Client: Which surface of the target does this binder cover?

Consultant: The target is an ASCH domain-containing protein from the Parcubacteria group. The binder, an antibody Fv, covers a helix near its N-terminus and the loop that follows, and reaches its C-terminal strand. Every structure and outcome here is computed, and none is measured.

Client: The target sequence is: MKTLKFAHQFVPLIVSGEKTSTWRLFDDKNLKEGDELLLVDKETDENFAKAEIVSMKEKKLAEIEGADYEGHEMYKNKEKMYEALRGYYGKEAGPDTTVKIIKFRLFSK

The starting binder is: VH: EVQLVESGGGLIQPGGSLRLSCAASGLTVDEKGISWVRQAPGKGLEWVSVIATGDRIYYADSVKGRFTISRDNSKNTLYLQMNSLRAEDTAVYYCARFAKGSSSWGQGTLVTVSS VL: DIQMTQSPSSLSASVGDRVTITCQASQDIKNSLNWYQQKPGKAPKLLIYDADSLQTGVPSRFSGSGSGTDFTFTISSLQPEDIATYYCQQFYSIPVTFGQGTRLEIK

Modelled complex:
Amino acid sequence: MKTLKFAHQFVPLIVSGEKTSTWRLFDDKNLKEGDELLLVDKETDENFAKAEIVSMKEKKLAEIEGADYEGHEMYKNKEKMYEALRGYYGKEAGPDTTVKIIKFRLFSK
Amino acid sequence: EVQLVESGGGLIQPGGSLRLSCAASGLTVDEKGISWVRQAPGKGLEWVSVIATGDRIYYADSVKGRFTISRDNSKNTLYLQMNSLRAEDTAVYYCARFAKGSSSWGQGTLVTVSS
Amino acid sequence: DIQMTQSPSSLSASVGDRVTITCQASQDIKNSLNWYQQKPGKAPKLLIYDADSLQTGVPSRFSGSGSGTDFTFTISSLQPEDIATYYCQQFYSIPVTFGQGTRLEIK
């Protein structure tokens, strides 16, 4: 079972079903469709849910478009998107960076 | 379009029980967390309970042990079973979905707890 | 639980005035703060989400700012239809909590 960490502010959104997608840069876990996930609150280290990856696709960040936001937080524009992702991944995140767009479904508790 | 419709409110004596219903359309109740939020007459909003995805259930401390949230997926409806009612439970009860960039609220149903 | 404190509790202003309402969280909630408008007898309506993002269909005279613990809601030029009670709400942690509300009236 692979572990994914989320910023605390996303935990209520994931649990409520409002966030069903996560974008991952520089994937060192080789995330694939069908993988089982343990979801962890990055700030408390609490395991808050288990999930399954139901789909995965890859794009450059510059190529993100409307359909790619399904179940994911919106950004005001591309510059705000890069700013947010640099906060998670560092200054190397930019328009030419590949992102895995992962959709997941929570298992029942 | 999401619609949430509450029902089951009424007048009840202290210590009594009442079950509220929230019928949903435009969303599936087992896929989205739906909360109960109450508002005492002339007062502010108070979150009461949520049943979230995968039957993850949370309660406000003020109702824990007395109220039970549940859902019936076949009717696309959620319920709030309220036991051991007190005068301070008097409120309009809303069901609500909190989404980023949107929220949906029912019209509310009035519960009055009075002797 | 995260306590949300609004100021003022009530406010009177004239049409055309700039109106400011503040909200303080008992801990850092980043930008996970929403603002709602509630008119008498109606359910609350979302105006601002994520502290400063305007909900679709909401007039541009409404705005929000702040992060961390201190947040501000502004009506740049008050209109008669803006008579309502306004609530802040955090969605940083469960349980979700609301400010006590600010009742806005026209002089």
């Amino acid at each position: 079972m692979k572990t994914l960490k989320f910023a605390h502010q996303f935990v209520p959104l994931i649990v409520s079903g409002e966030k069903t997608s996560t974008w991952r840069l520089f994937d060192d876990k080789n995330l694939k469709e069908g993988d089982e996930l343990l979801l962890v609150d990055k700030e408390t280290d609490e395991n808050f849910a288990k999930a399954e990856i139901v789909s995965m696709k890859e794009k450059k960040l510059a190529e993100i478009e409307g359909a790619d936001y399904e179940g994911h937080e919106m950004y005001k524009n591309k510059e705000k998107m890069y700013e947010a992702l640099r906060g998670y991944y560092g200054k190397e995140a930019g328009p030419d960076t590949t992102v895995k767009i992962i959709k997941f479904r929570l298992f029942s508790k | 379009e999401v619609q949430l419709v509450e029902s089951g409110g009424g007048l009840i004596q202290p210590g009594g029980s009442l079950r509220l219903s929230c019928a949903a359309s435009g969303l599936t109740v087992d896929e989205k967390g739906i909360s109960w939020v109450r508002q005492a007459p002339g007062k502010g909003l108070e979150w009461v309970s949520v049943i979230a995805t995968g039957d993850r259930i949370y309660y406000a401390d003020s109702v824990k042990g007395r109220f039970t949230i549940s859902r019936d997926n076949s009717k696309n409806t959620l319920y709030l079973q309220m036991n051991s009612l007190r005068a301070e439970d008097t409120a309009v009860y809303y069901c609500a979905r909190f989404a980023k960039g949107s929220s949906s609220w029912g019209q509310g149903t009035l519960v009055t707890v009075s002797s | 639980d995260i306590q949300m404190t609004q100021s003022p509790s009530s406010l009177s202003a004239s049409v055309g005035d700039r109106v400011t309402i503040t909200c303080q969280a008992s801990q850092d909630i980043k930008n996970s703060l929403n603002w709602y408008q509630q008119k008498p007898g109606k359910a609350p309506k979302l105006l601002i989400y994520d502290a400063d993002s305007l909900q679709t269909g909401v007039p541009s005279r409404f705005s929000g700012s702040g992060s961390g613990t201190d947040f501000t809601f502004t009506i740049s030029s008050l209109q008669p239809e803006d008579i309502a009670t306004y609530y802040c709400q955090q969605f940083y942690s469960i349980p979700v909590t609301f400010g006590q509300g600010t009742r806005l009236e026209i002089k």

How do they fit together?

Consultant: HC and LC mark the binder's heavy and light chains, each numbered sequentially rather than by an antibody scheme. HC Gly33 and Thr53 form backbone hydrogen bonds with target Ser16 and Val15, and HC Arg97 makes a salt bridge with target Glu18. LC CDR3 lies along the helix.

Client: If the binder carries HC G54L/LC K30S, does binding get stronger?

Consultant: No, it is predicted to weaken sharply. HC Gly54 starts with a backbone hydrogen bond to target Lys109, while LC Lys30 grazes target Gln9 and Glu43. The variant has no reliable placement on the target, and neither swap can be singled out. The starting design remains the current lead.

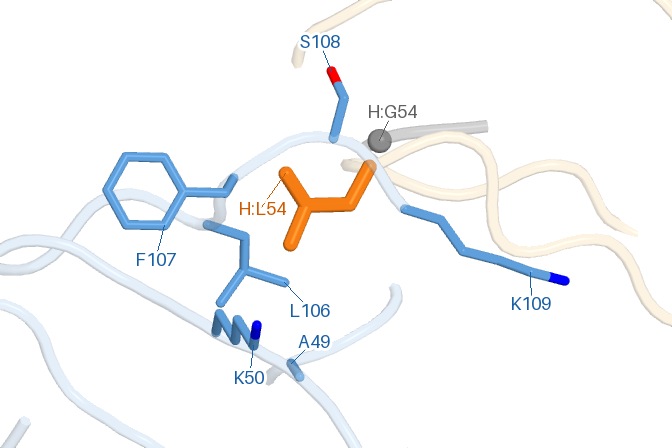
HC G54L is overlaid on the earlier pose near target Leu106 through Lys109, with the old residue gray, the new one orange and the target's residues blue. Throughout, dashed lines are the polar contacts of just the one model drawn; the text goes by what most predictions agree on, which may be fewer bonds.

Client: How does HC T53L/LC F91L stack up against the current lead?

Consultant: Ahead of it on predicted binding, so both swaps carry forward. In CDR2, HC Leu53 keeps the backbone bond to target Val15 and trades threonine's additional hydrogen bond for packing against target Val15, Ser16, Gly17 and Leu106. LC Phe91 rests on target Pro12 and Leu13, whereas its replacement only brushes Pro12. The wider HC packing plausibly supplies the gain, though the swaps are not separated.

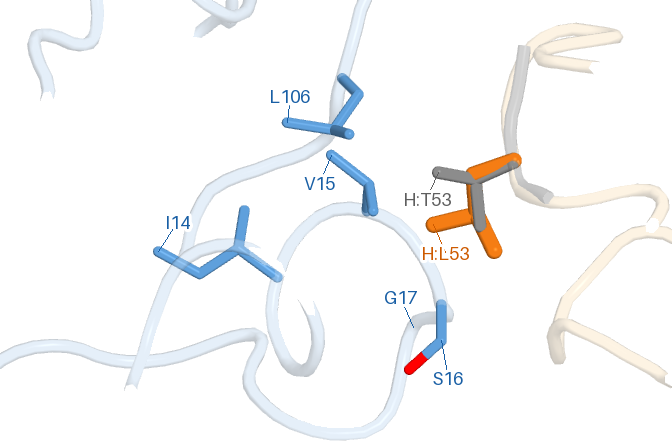
HC T53L appears with target Val15, Ser16, Gly17 and Leu106.

Client: Does HC R56I weaken or strengthen the grip?

Consultant: It greatly weakens the predicted grip. HC Arg56 lies against target Val15 and Lys109 and hydrogen-bonds to the backbone of target Phe107. With isoleucine, no dependable complex emerges. A short, branched side chain probably lacks the reach this site needs, and it cannot donate that bond.

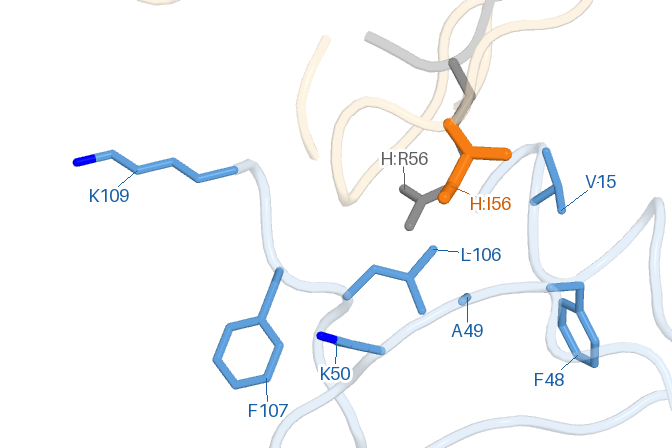
HC R56I appears with target Val15, Phe48, Phe107 and Lys109.

Client: Would LC S32A make binding stronger?

Consultant: No, modelled binding is far weaker. LC Ser32, in CDR1, only skims target Gln9, yet the alanine variant cannot be placed with confidence. So faint a contact does not explain the drop.

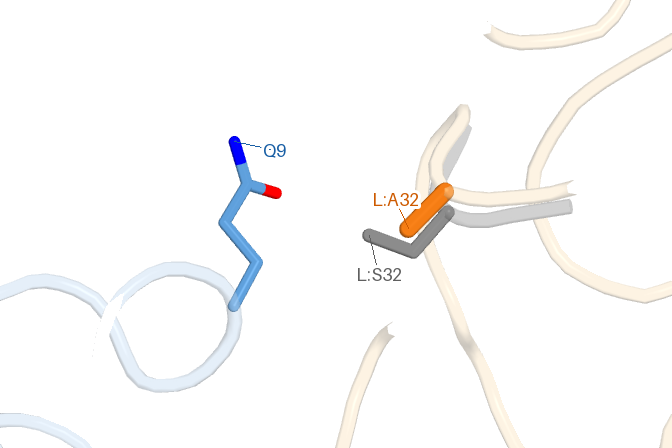
LC S32A is overlaid on the earlier pose beside target Gln9.

Client: How does HC R97Y/LC Y92N compare with the current lead?

Consultant: Far behind it in the predictions. HC Arg97 pairs with target Glu18, while LC Tyr92 rests on target His8 and Gln9 and hydrogen-bonds to His8 and Glu43. The variant finds no convincing fit. Losing the positive charge, the aromatic ring or both could be responsible.

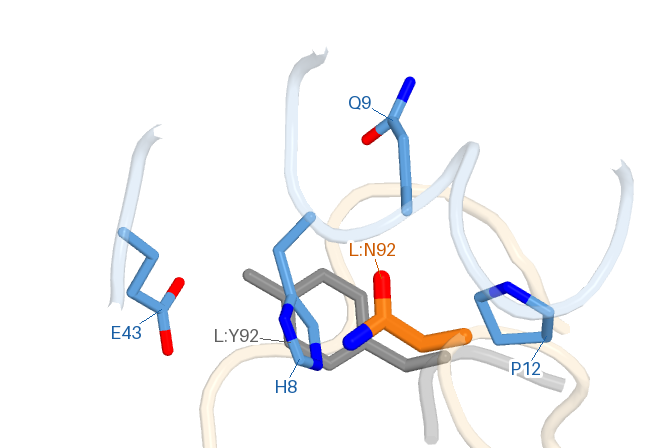
LC Y92N is overlaid on the earlier pose near target His8, Gln9, Pro12 and Glu43.

Client: Does HC F98G/LC I94V loosen or tighten the hold?

Consultant: It is predicted to loosen it severely. Both CDR3 residues touch the target lightly, HC Phe98 at Glu18 and LC Ile94 at Pro12 and Val15. The variant's binding position is uncertain. Replacing a ring with flexible glycine might unsettle the HC loop, but the smaller LC side chain may matter too.

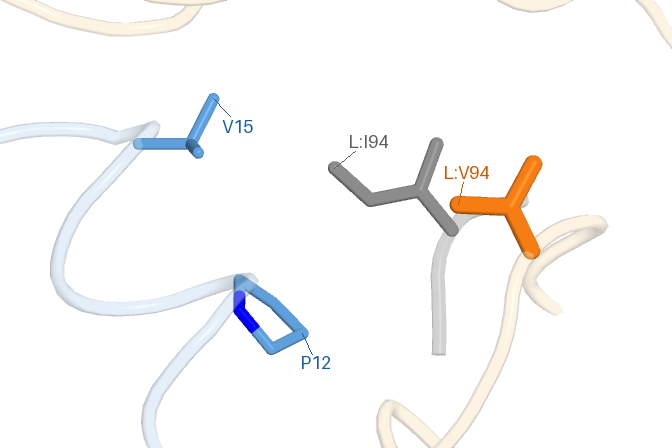
LC I94V appears with target Pro12 and Val15.

Client: With HC G54V/LC K30S, does binding get stronger?

Consultant: No, it is expected to weaken instead. HC Val54 leans on target Phe107 and Ser108, but glycine's backbone bond to target Lys109 goes, as does the bond from HC Arg56 to target Phe107. LC Ser30 gains a hydrogen bond to target Gln9, and HC Lys100 meets target Glu73. These additions apparently fail to repay the losses.

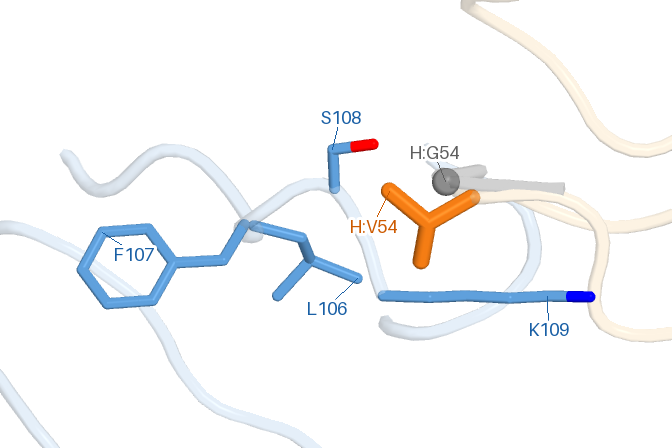
HC G54V appears with target Leu106, Phe107, Ser108 and Lys109.

Client: Where does HC G54N stand against the current lead?

Consultant: Behind it on computed binding. Asparagine gives up the bond to target Lys109, touching target Val15 and Ala49 and bonding to the Phe48 backbone instead. HC Arg56 leaves target Val15 and Phe107 for the backbone of Asn47, and HC Leu53 loses target Gly17. The polar side chain seems to draw the loop into a poorer arrangement.

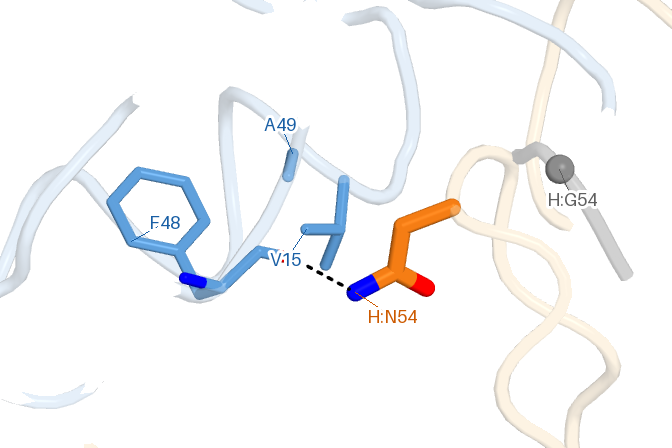
HC G54N appears near target Val15, Phe48 and Ala49, with the old binder overlaid on the new pose.

Client: Does HC G54L/LC V96T weaken or strengthen the grip?

Consultant: It strengthens the predicted grip, and this becomes the current lead. HC Leu54 exchanges the bond to target Lys109 for packing along target Leu106, Phe107 and Ser108. HC Arg56 moves its hydrogen bond from the backbone of target Phe107 to that of Phe48. LC position 96 makes no lasting contact either way.

Leucine's longer nonpolar reach may cover the strand better than valine does. However, the same swap fares badly alongside LC K30S in the starting design, so its value appears to depend on the other residues, and LC V96T may contribute.

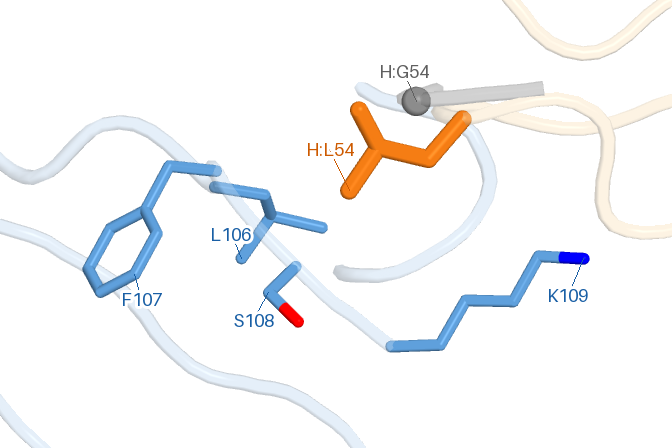
HC G54L appears with target Leu106, Phe107, Ser108 and Lys109.

Client: If the binder carries LC I94V alone, does it bind more strongly?

Consultant: No, predicted binding falls steeply. LC Ile94 now sits against target Pro12, and with valine there is no trustworthy bound arrangement. Valine is just one carbon smaller, which suggests that reaching the proline ring matters.

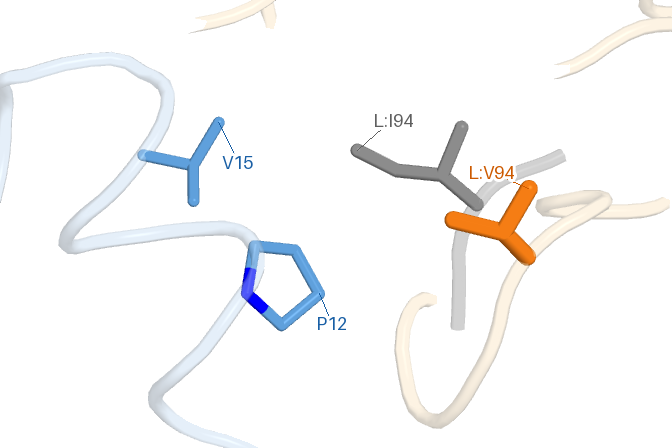
LC I94V is shown beside target Pro12 and Val15.

Client: How does HC D55Y/LC S32G stack up?

Consultant: Far behind the current lead, as modelled. HC Asp55 grazes target Lys109, and LC Ser32 grazes target Gln9. The variant cannot be positioned reliably. Removing a negative charge near lysine or making the LC loop more flexible could hurt, but these slight contacts settle neither possibility.

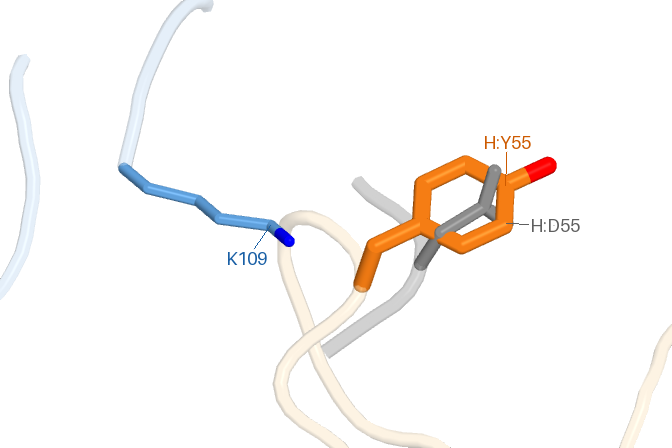
HC D55Y is overlaid on the earlier pose beside target Lys109.

Client: Does LC P95R loosen or tighten the hold?

Consultant: It tightens the predicted hold and joins the current lead. Neither proline nor arginine at this CDR3 position contacts the target steadily, and LC Ser93 loses its hydrogen bond to target His8. The contacts do not explain the gain, although removing proline could change the loop's shape.

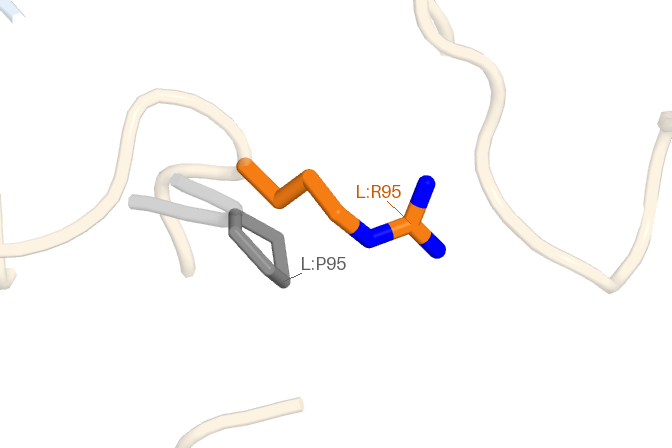
LC P95R is shown with no target residue close enough to draw.

Client: Would HC R56W/R97N make binding stronger?

Consultant: No, computed binding weakens. HC Trp56 spreads over target Val15, Ala49, Leu106 and Lys109 but lacks arginine's bond to the Phe48 backbone. HC Asn97 reduces the salt bridge with target Glu18 to a hydrogen bond.

Elsewhere, HC Lys32 gains a salt bridge to that glutamate, and HC Ala52 and Leu54 add packing, while HC Lys100 leaves target Glu73 and LC Ile94 no longer presses on target Pro12. The new contacts seem a poor substitute for the old, though neither swap can be blamed alone.

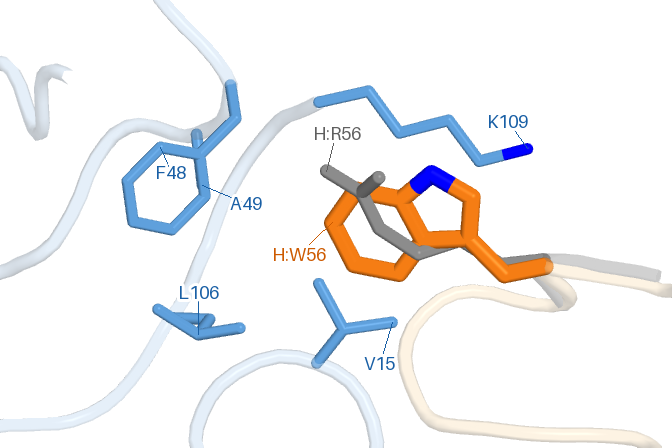
HC R56W appears with target Val15, Phe48, Ala49, Leu106 and Lys109.

Client: How does LC K30S alone compare with the current lead?

Consultant: Roughly level on predicted binding, so it is not kept. Serine replaces lysine's glancing contacts at target Gln9 and Glu43 with a hydrogen bond to Gln9. Such a bond may gain little because it competes with water.

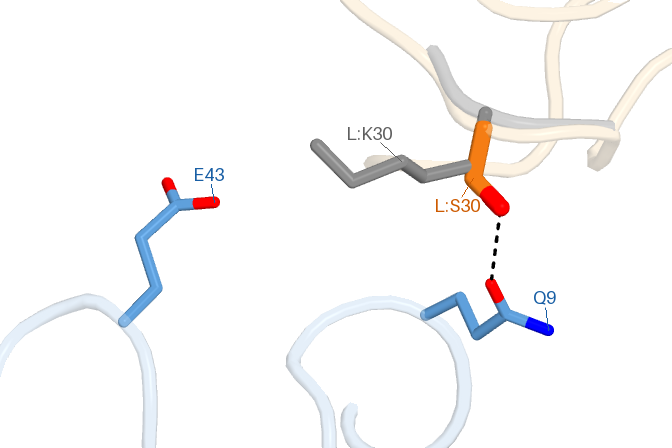
LC K30S appears with target Gln9 and Glu43.

Client: Does HC A52Q/L53H weaken or strengthen the grip?

Consultant: It weakens the modelled grip drastically. HC Ala52 skims target Val15 and Ser16, while HC Leu53 fits against the helix end and target Leu106. The variant yields no credible complex. Glutamine may crowd the helix, and polar histidine may suit that largely nonpolar patch poorly.

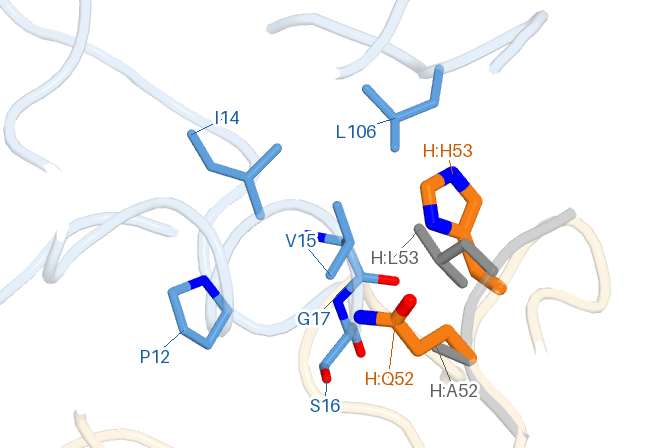
HC A52Q/L53H is overlaid on the earlier pose near target Val15, Ser16, Gly17 and Leu106.

Client: If the binder carries HC D30G, does binding get stronger?

Consultant: No, it is predicted to stay about the same, and the current lead stands. Neither aspartate nor glycine at this CDR1 position keeps contact with the target, which is consistent with little effect.

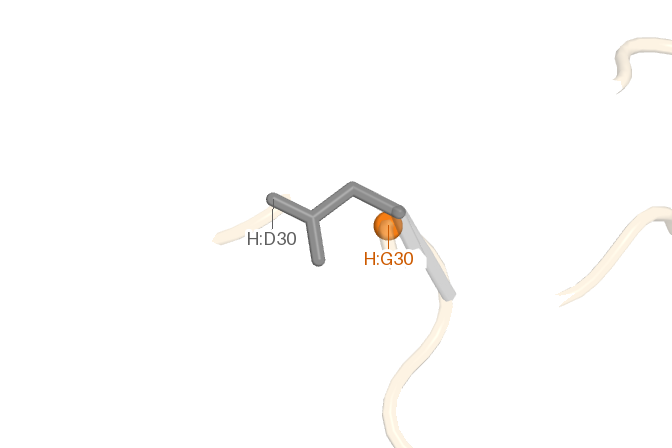
HC D30G is shown with no target residue within drawing distance.

Client: How does LC S32A fare against the current lead now?

Consultant: Roughly level in the predictions, so serine stays. Alanine simply loses the faint contact with target Gln9. Its heavy cost in the earlier background is absent, perhaps because the intervening swaps make the interface more tolerant.

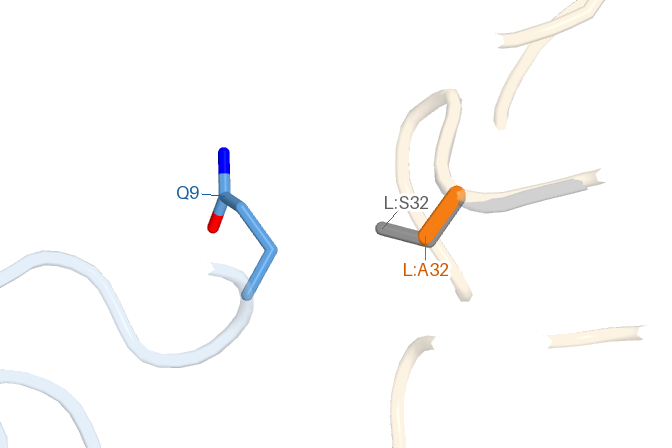
LC S32A appears beside target Gln9.

Client: Which design comes out best overall?

Consultant: The one carrying HC T53L/G54L and LC F91L/P95R/V96T. Its predicted binding is far better than the starting design's, and its interface is modelled with confidence.

Its sequence is: VH: EVQLVESGGGLIQPGGSLRLSCAASGLTVDEKGISWVRQAPGKGLEWVSVIALLDRIYYADSVKGRFTISRDNSKNTLYLQMNSLRAEDTAVYYCARFAKGSSSWGQGTLVTVSS VL: DIQMTQSPSSLSASVGDRVTITCQASQDIKNSLNWYQQKPGKAPKLLIYDADSLQTGVPSRFSGSGSGTDFTFTISSLQPEDIATYYCQQLYSIRTTFGQGTRLEIK

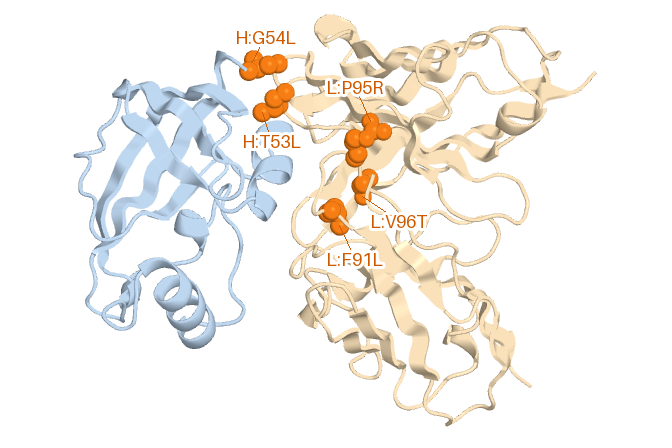
The whole final complex shows the target in pale blue, the binder in pale orange and the side chains that differ from the start as orange spheres.

Client: What does this target want from a binder?

Consultant: The predictions favor backbone hydrogen bonds from HC Gly33 and Leu53 to target Ser16 and Val15, with nonpolar packing alongside. Leucines at HC 53 and 54 span the helix end and the target's Leu106 to Ser108 strand, though each arrives with an LC swap that may share the credit.

They also favor arginine at HC 56 to reach the target backbone, and at HC 97 to pair with target Glu18. Along the helix, aromatic LC Tyr92 covers target His8 and Gln9 and bonds to Glu43, while nonpolar LC Ile94 meets target Pro12. LC Arg95 helps without steady contact.

They argue against isoleucine at HC 56, asparagine at HC 54 and valine at LC 94, and against putting polar side chains at HC 52 and 53 together. An added contact can come at the expense of others, and a swap's predicted effect can change with the rest of the binder, so each needs judging in the design that will carry it.